Side-chain replacements in a minibinder against a VapC family toxin

The target was a type II toxin-antitoxin system VapC family toxin from an Alphaproteobacteria bacterium.

Target sequence: MRLLVDTHALLWWLTDNPRLSYAAEAAIADPDNDVFVSACIGYEIAYKQRLGRLPALPESLTRRLEREGIGAMPVSLGHALAAAALPGPHRDPWDRIMMAQALAEHCHVVTVDRVFADYNVPVLW

Starting binder sequence: MRRARWARWLRYANQGPPLTPEEVEKAEAKLDKYREKREAGTLTPEDQKDYDETMGRVLAYYRQ

Predicted starting complex, target first:
Amino acid sequence: MRLLVDTHALLWWLTDNPRLSYAAEAAIADPDNDVFVSACIGYEIAYKQRLGRLPALPESLTRRLEREGIGAMPVSLGHALAAAALPGPHRDPWDRIMMAQALAEHCHVVTVDRVFADYNVPVLW
Amino acid sequence: MRRARWARWLRYANQGPPLTPEEVEKAEAKLDKYREKREAGTLTPEDQKDYDETMGRVLAYYRQ
């Protein structure tokens, strides 16, 4: 299974936070799954850390993802244009990019947020 | 680490018949209590072993 992990789920995985569902924890841990994060949430995390709104990790996000075997998924122009074109009222640009990436790249999104299912994106939680 | 968590839990994943939905609900309630003990710093080594065993069986349920 191909998994695209959202910002909250990723941070909860990295910090062993109990808010991560048992289904999500099992799926992320399973080596038969290909686990990705969007480059756009990498920007969100790093920017918030720079502003002091998120704690720094003991090591860089890039190095931590590499050790975890979590791939970074680049945002293509095709992803960005598809995100803008999604039919529906949801306005968060990061969510729309992840929806478009998940559809184009055949991923289930690991998220507690039900809005992804409203856009016919497979969700795991 | 994904591999380390997987290896600990896989050891227990095939112990006994698959959990029913009711048994998974009870297992998850027990895991929640262990997570509270972990946050409080009161999780014992015996608790950790039972956590890993229980999580292995829950993992097997979600892989079905």

All structures and outcomes described here were predicted computationally, and none was measured.

After R2E/R63F, the binder was predicted to hold the target more loosely than the starting sequence did. Binder Arg2, in helix 1, had lain against target Trp13 and neighbouring side chains, hydrogen bonding to the backbone of Ile28, Asp30, Asn33 and Gly69. Arg63, in helix 3, had formed salt bridges with target Asp30 and Asp32. The mutant could not be placed reliably. Glutamate cannot donate those hydrogen bonds, nor phenylalanine pair with acids, so either replacement could have been responsible.

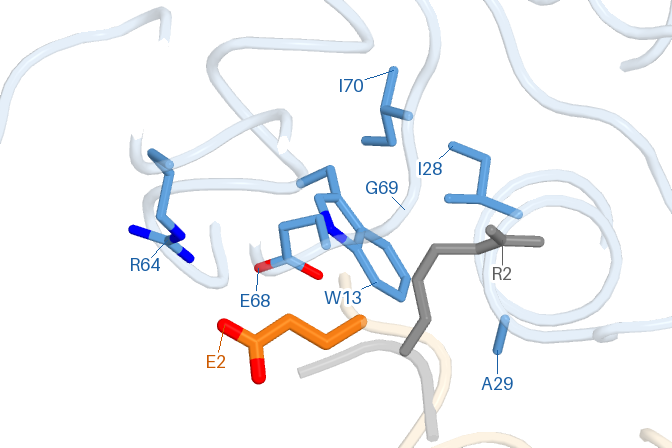
R2E laid onto the earlier pose near target Trp13, Ile28 and Glu68, with the old side chain gray, the new one orange and target residues blue. Only one of the repeated predictions is pictured each time, with dashes for its possible hydrogen bonds; the text counts only contacts that most of the models share.

The binder bearing L59M outperformed the starting design in the predictions and became the parent sequence. Like the leucine, Met59 in helix 3 rested against target Ala26, while binder Met55 now also reached Ala26 and Glu39 met target Pro18. The longer, flexible side chain may have fitted better over the small alanine.

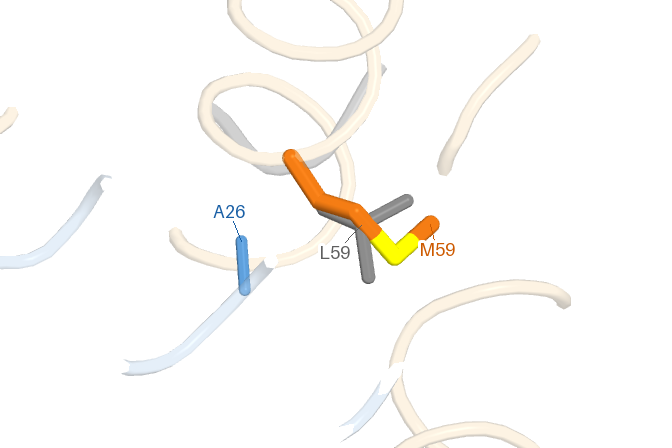
L59M beside target Ala26.

Assessed together, D32V/Y51K/M55K gave about the same predicted binding as the parent sequence and were not kept. Binder Val32 lost the aspartate's hydrogen bonding to target Tyr22, Lys51 lost the tyrosine's faint contacts, and Arg35 let go of the target backbone. Lys55 left target Ala26 but stayed against Tyr22 and formed a salt bridge with Glu25, which perhaps offset the losses.

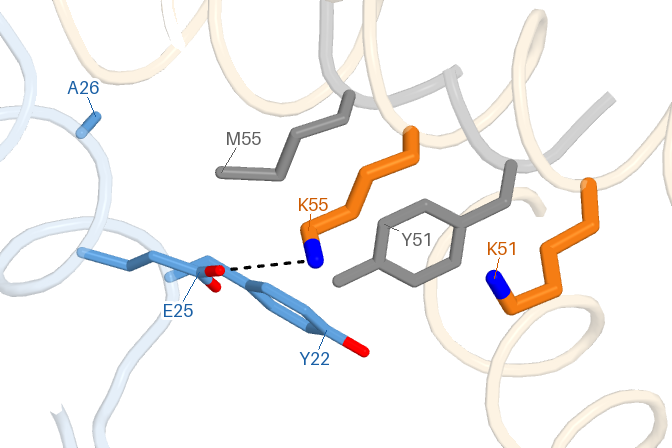
M55K and Y51K with target Tyr22, Glu25 and Ala26.

Put simply, R5Y/E39F/Y62I made the modelled binder stick far less tightly, and it was discarded. Binder Arg5 had lain against target Trp13 and paired with Asp16 and Glu25, Glu39 had touched Pro18, and Tyr62 had covered Tyr22 and Ala23. No dependable binding arrangement emerged for the mutant. Removing a positive charge between acidic residues was a plausible cause, though the replacements were not separated.

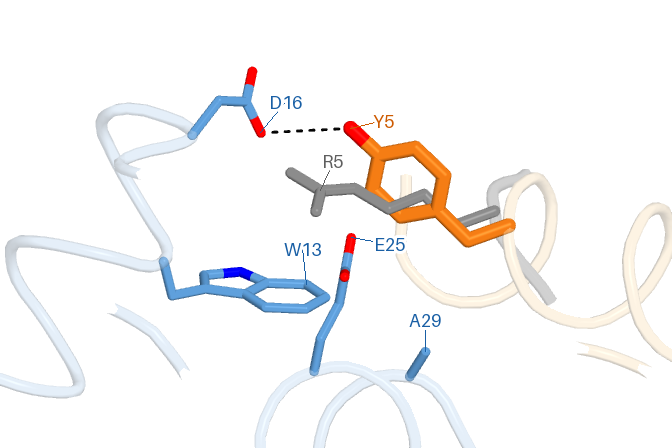
R5Y with target Trp13, Asp16 and Glu25.

When introduced alone, Y51I impaired predicted binding and was dropped. Binder Tyr51, in helix 3, had only grazed target Tyr22 and Glu25, yet the mutant's position on the target became uncertain. Such faint contacts did not explain this. Since the earlier mutant containing Lys51 had held up, a branched, nonpolar side chain may have been the difficulty.

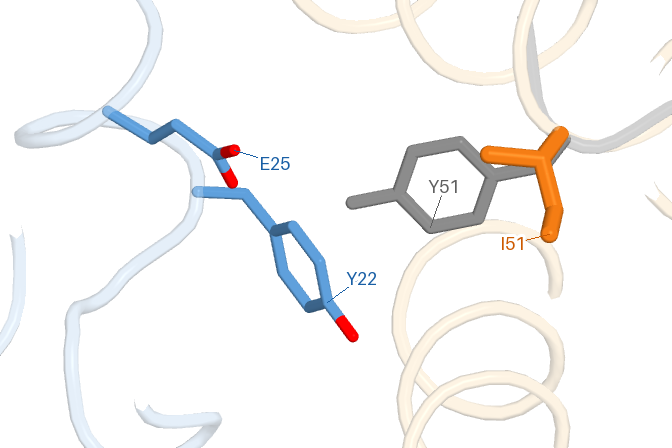
Y51I laid onto the earlier pose beside target Tyr22 and Glu25.

The predicted affinity conferred by W6F/E25A/E39Q exceeded that of the parent sequence, and all three were carried forward. Binder Phe6 kept the tryptophan's contacts with target Ala29, Asp30 and Pro31, Gln39 stayed against Pro18, and binder position 25 made no lasting contact before or after. Elsewhere, Arg2 reached target Ile70 and Tyr51 hydrogen bonded to target Glu25. Shedding negative charge may have helped against this acidic surface, but no single replacement could be credited.

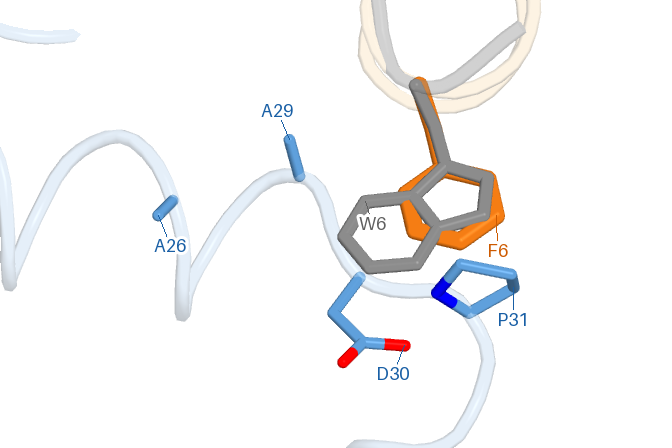
W6F with target Ala29, Asp30 and Pro31.

After M59F, the binder was predicted to grip more tightly than the parent sequence, which it replaced. Phe59 still covered target Ala26, and binder Tyr62 and Arg63 settled against Ala26 and Asp30, respectively. Arg5 gained a hydrogen bond to the target Trp13 backbone, although Phe6 retained only Pro31 and Tyr51 lost its hydrogen bond. A broad ring probably filled the space above the alanine better.

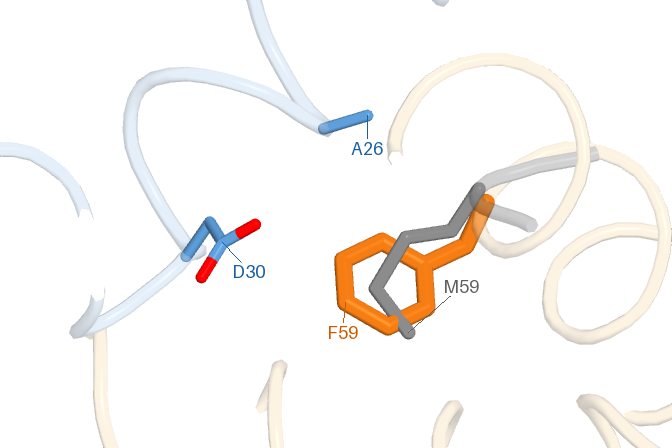
M59F with target Ala26 and Asp30.

The binder bearing F6I/R35E fell far below the parent sequence in the predictions and was set aside. Ile6 kept target Pro31 and added Asp30. Binder Arg35, in helix 2, had hydrogen bonded to the backbone of target Pro18 and Leu20, lain against Tyr22 and paired with Glu25; Glu35 merely touched Pro18. Arg2 also lost some packing. Placing an acid near backbone carbonyls and target Glu25 seemed the likelier problem.

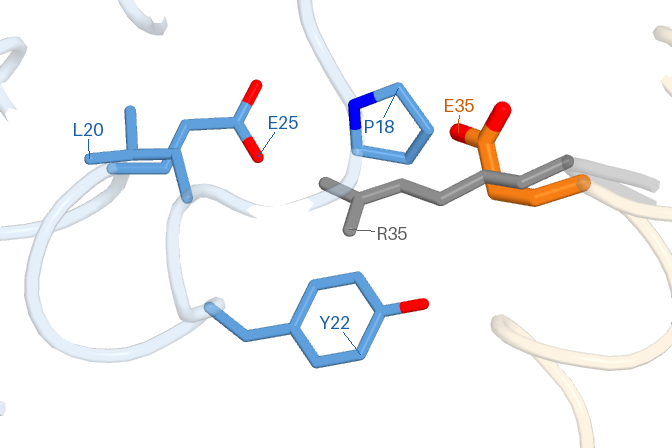
R35E with target Pro18, Leu20, Tyr22 and Glu25.

On assessment, A4S/W9Y/E28K underperformed the parent sequence in predicted binding, so the mutant was not retained. Binder Tyr9, in helix 1, gained a hydrogen bond to target Glu25 but lost the tryptophan's contact with Ala29, which Arg2 also left. Lys28 lay against target Tyr22 as the glutamate had, and position 4 stayed clear of the target. These modest shifts identified no obvious cause.

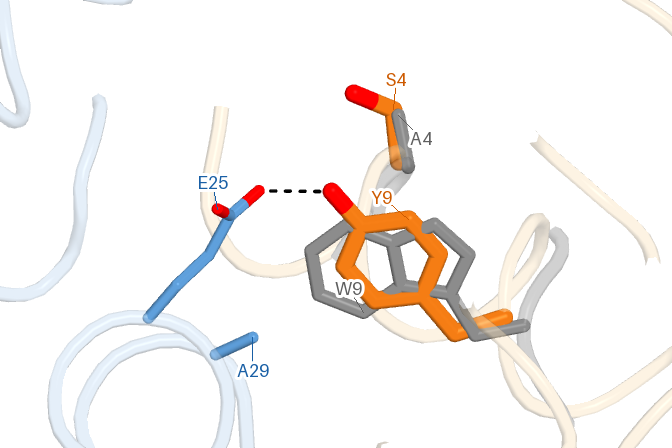
W9Y and A4S with target Glu25 and Ala29.

In short, E28N/R35E made the binder stick much less tightly in the model, and it too was dropped. Binder Asn28 preserved the contact with target Tyr22, whereas Glu35 again gave up the arginine's backbone hydrogen bonds and salt bridge. Arg2 lost target Ile70. Both mutants containing R35E had now declined sharply, which strongly implicated it, although it was never tested alone.

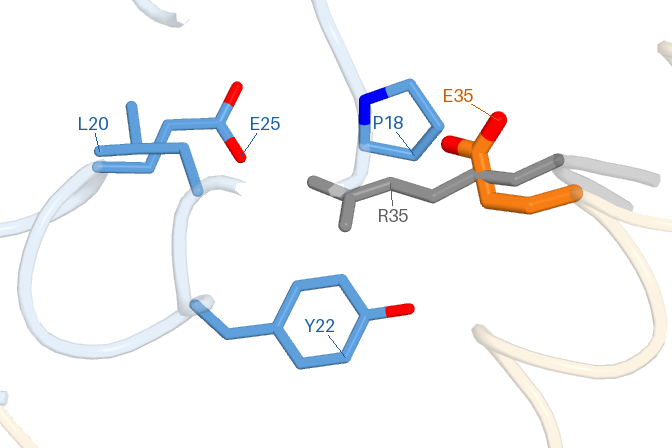
R35E near target Pro18, Leu20, Tyr22 and Glu25.

Introduced into the parent sequence, M1S/A4S/W9Y improved predicted binding and were adopted. The binder's terminal Met1 had lain against target Arg64, Arg67 and Glu68, while Ser1 only brushed Trp13 and Glu68. Ser4 remained out of contact. Tyr9 again hydrogen bonded to target Glu25, this time keeping Ala29, though Arg2 still lost that contact. Because A4S/W9Y had also appeared in a weaker mutant, their value evidently depended on the accompanying replacement.

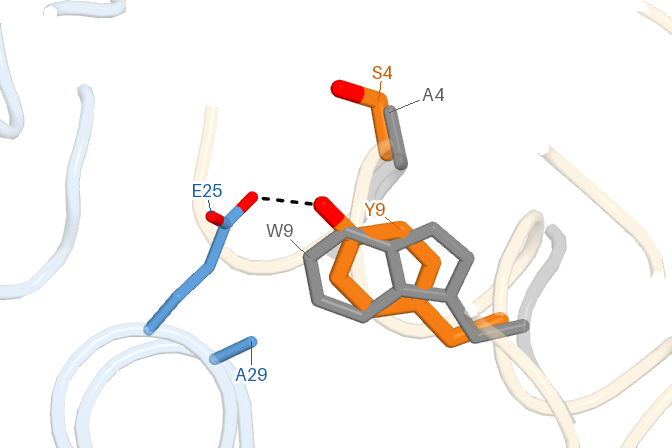
W9Y and A4S near target Glu25 and Ala29.

The computed affinity with E28K/K30R/D50E surpassed that of the parent sequence, and this mutant took its place. Binder Lys28, in helix 2, kept the contact with target Tyr22, and neither position 30 nor 50 engaged the target. Binder Gln39, Met55 and Phe59 picked up contacts with target Pro18, Ala26 and Asp30, respectively. Extra positive charge may have helped, but the earlier decline with E28K showed that it was no general remedy.

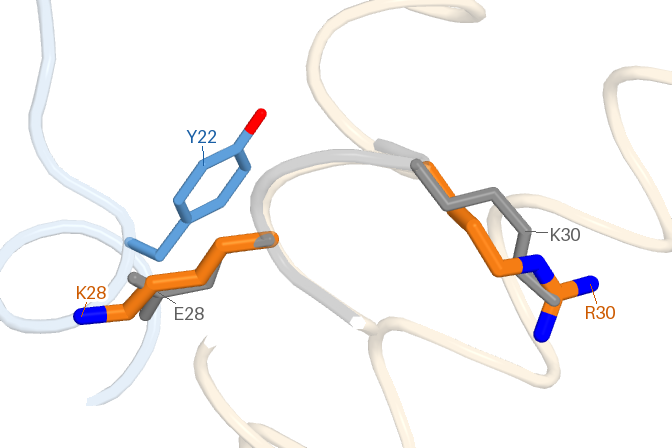
E28K and K30R with target Tyr22.

After R5N/F59S/R63H, the predicted hold was far looser, and the parent sequence stood. Binder Asn5 still touched target Trp13 but lost the backbone hydrogen bond and the salt bridges to Asp16 and Glu25. Ser59 scarcely reached Ala26, and His63 offered a hydrogen bond to Asp30 and contact with Asp32 in place of salt bridges. Tyr62 also withdrew from target Tyr22 and Ala26. Charge pairing and nonpolar cover were lost together, and both probably mattered.

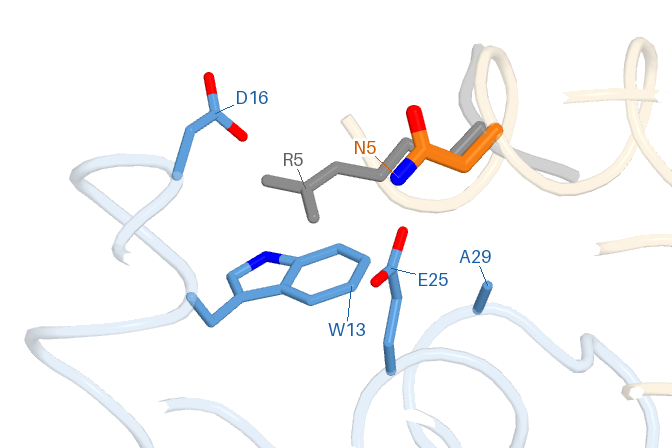
R5N with target Trp13, Asp16 and Glu25.

The binder bearing A29K was predicted to perform much like the parent sequence and was not taken forward. Neither alanine nor lysine at this helix 2 position engaged the target, so added positive charge there apparently offered little.

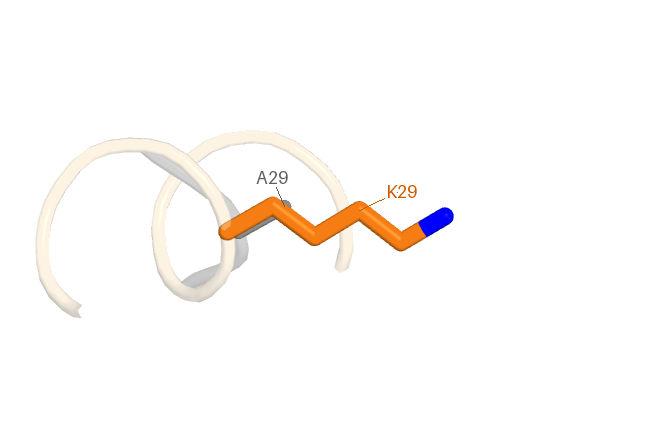
A29K, with no target residue close enough to draw.

When assessed, E53K/T54I outperformed the parent sequence in predicted binding, and both were kept. Neither of these helix 3 positions made steady contact before or after, and binder Asp32 lost its packing against target Tyr22 while still hydrogen bonding to it. The contacts did not account for the gain; an effect on overall charge or on the binder's fold was possible.

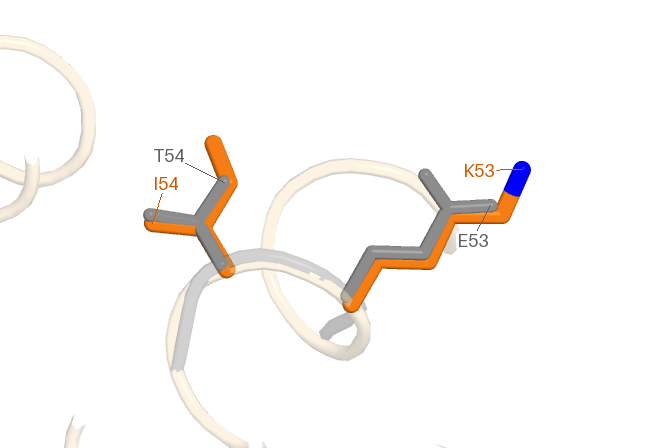
E53K and T54I, with no target residue close enough to draw.

Simply put, M55L made the modelled binder cling far less tightly, and it was not kept. Binder Met55, in helix 3, had spanned target Tyr22, Glu25 and Ala26, whereas leucine reached only Tyr22. Tyr51 lost its hydrogen bond to target Glu25, Arg35 exchanged its Leu20 bond for one to Tyr22, and Arg2 left Ile70; Phe6 regaining Ala29 and Asp30 did not compensate. Since lysine had been tolerated in an earlier combination, this position probably needed a long, unbranched side chain.

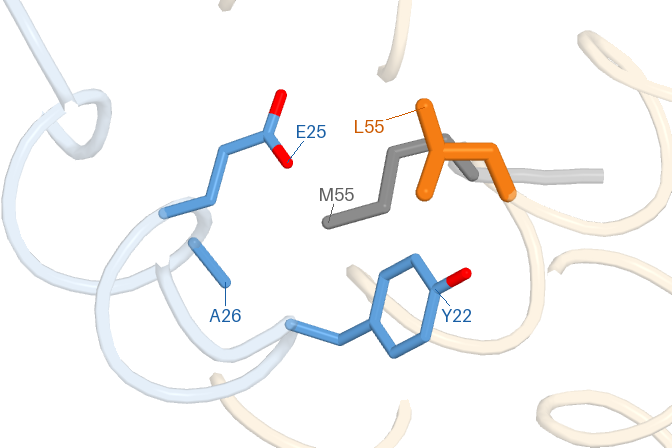
M55L with target Tyr22, Glu25 and Ala26.

The best design overall was the mutant that added E53K/T54I. It was predicted to bind far better than the start, with a confidently modelled interface.

Final binder sequence: SRRSRFARYLRYANQGPPLTPEEVAKAKARLDKYREKRQAGTLTPEDQKEYDKIMGRVFAYYRQ

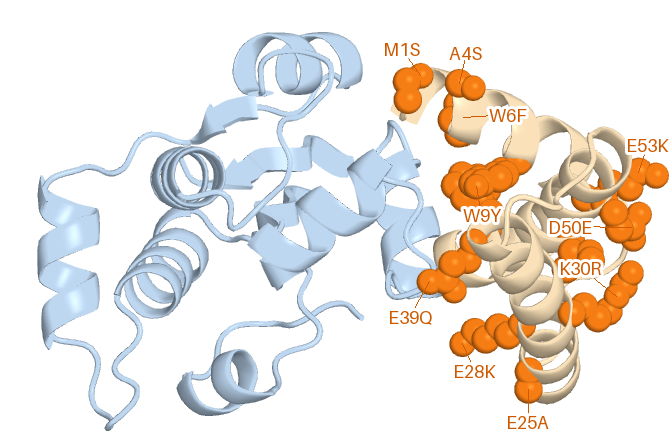
The final complex, with the target pale blue, the binder pale orange and side chains that differ from the start as orange spheres.

The predictions favored keeping the binder's interface arginines: Arg2 against the target backbone around Ile28 to Asn33 and Gly69, Arg5 between Asp16 and Glu25, Arg35 at Pro18, Leu20 and Glu25, and Arg63 beside Asp30 and Asp32. Every mutant that replaced any of them fared worse, though always with other replacements present. The clearest single-position evidence favored phenylalanine at binder position 59 over target Ala26, and the long reach of methionine at 55. Binder Leu31 and Tyr62 added cover around target Tyr22, with Asp32 hydrogen bonding to it, while Tyr9 and Tyr51 supplied hydrogen bonds to target Glu25 and Phe6 covered Pro31. The predictions argued against acids at binder positions 2 and 35, uncharged side chains at 5 and 63, a small polar residue at 59, isoleucine at 51 and leucine at 55.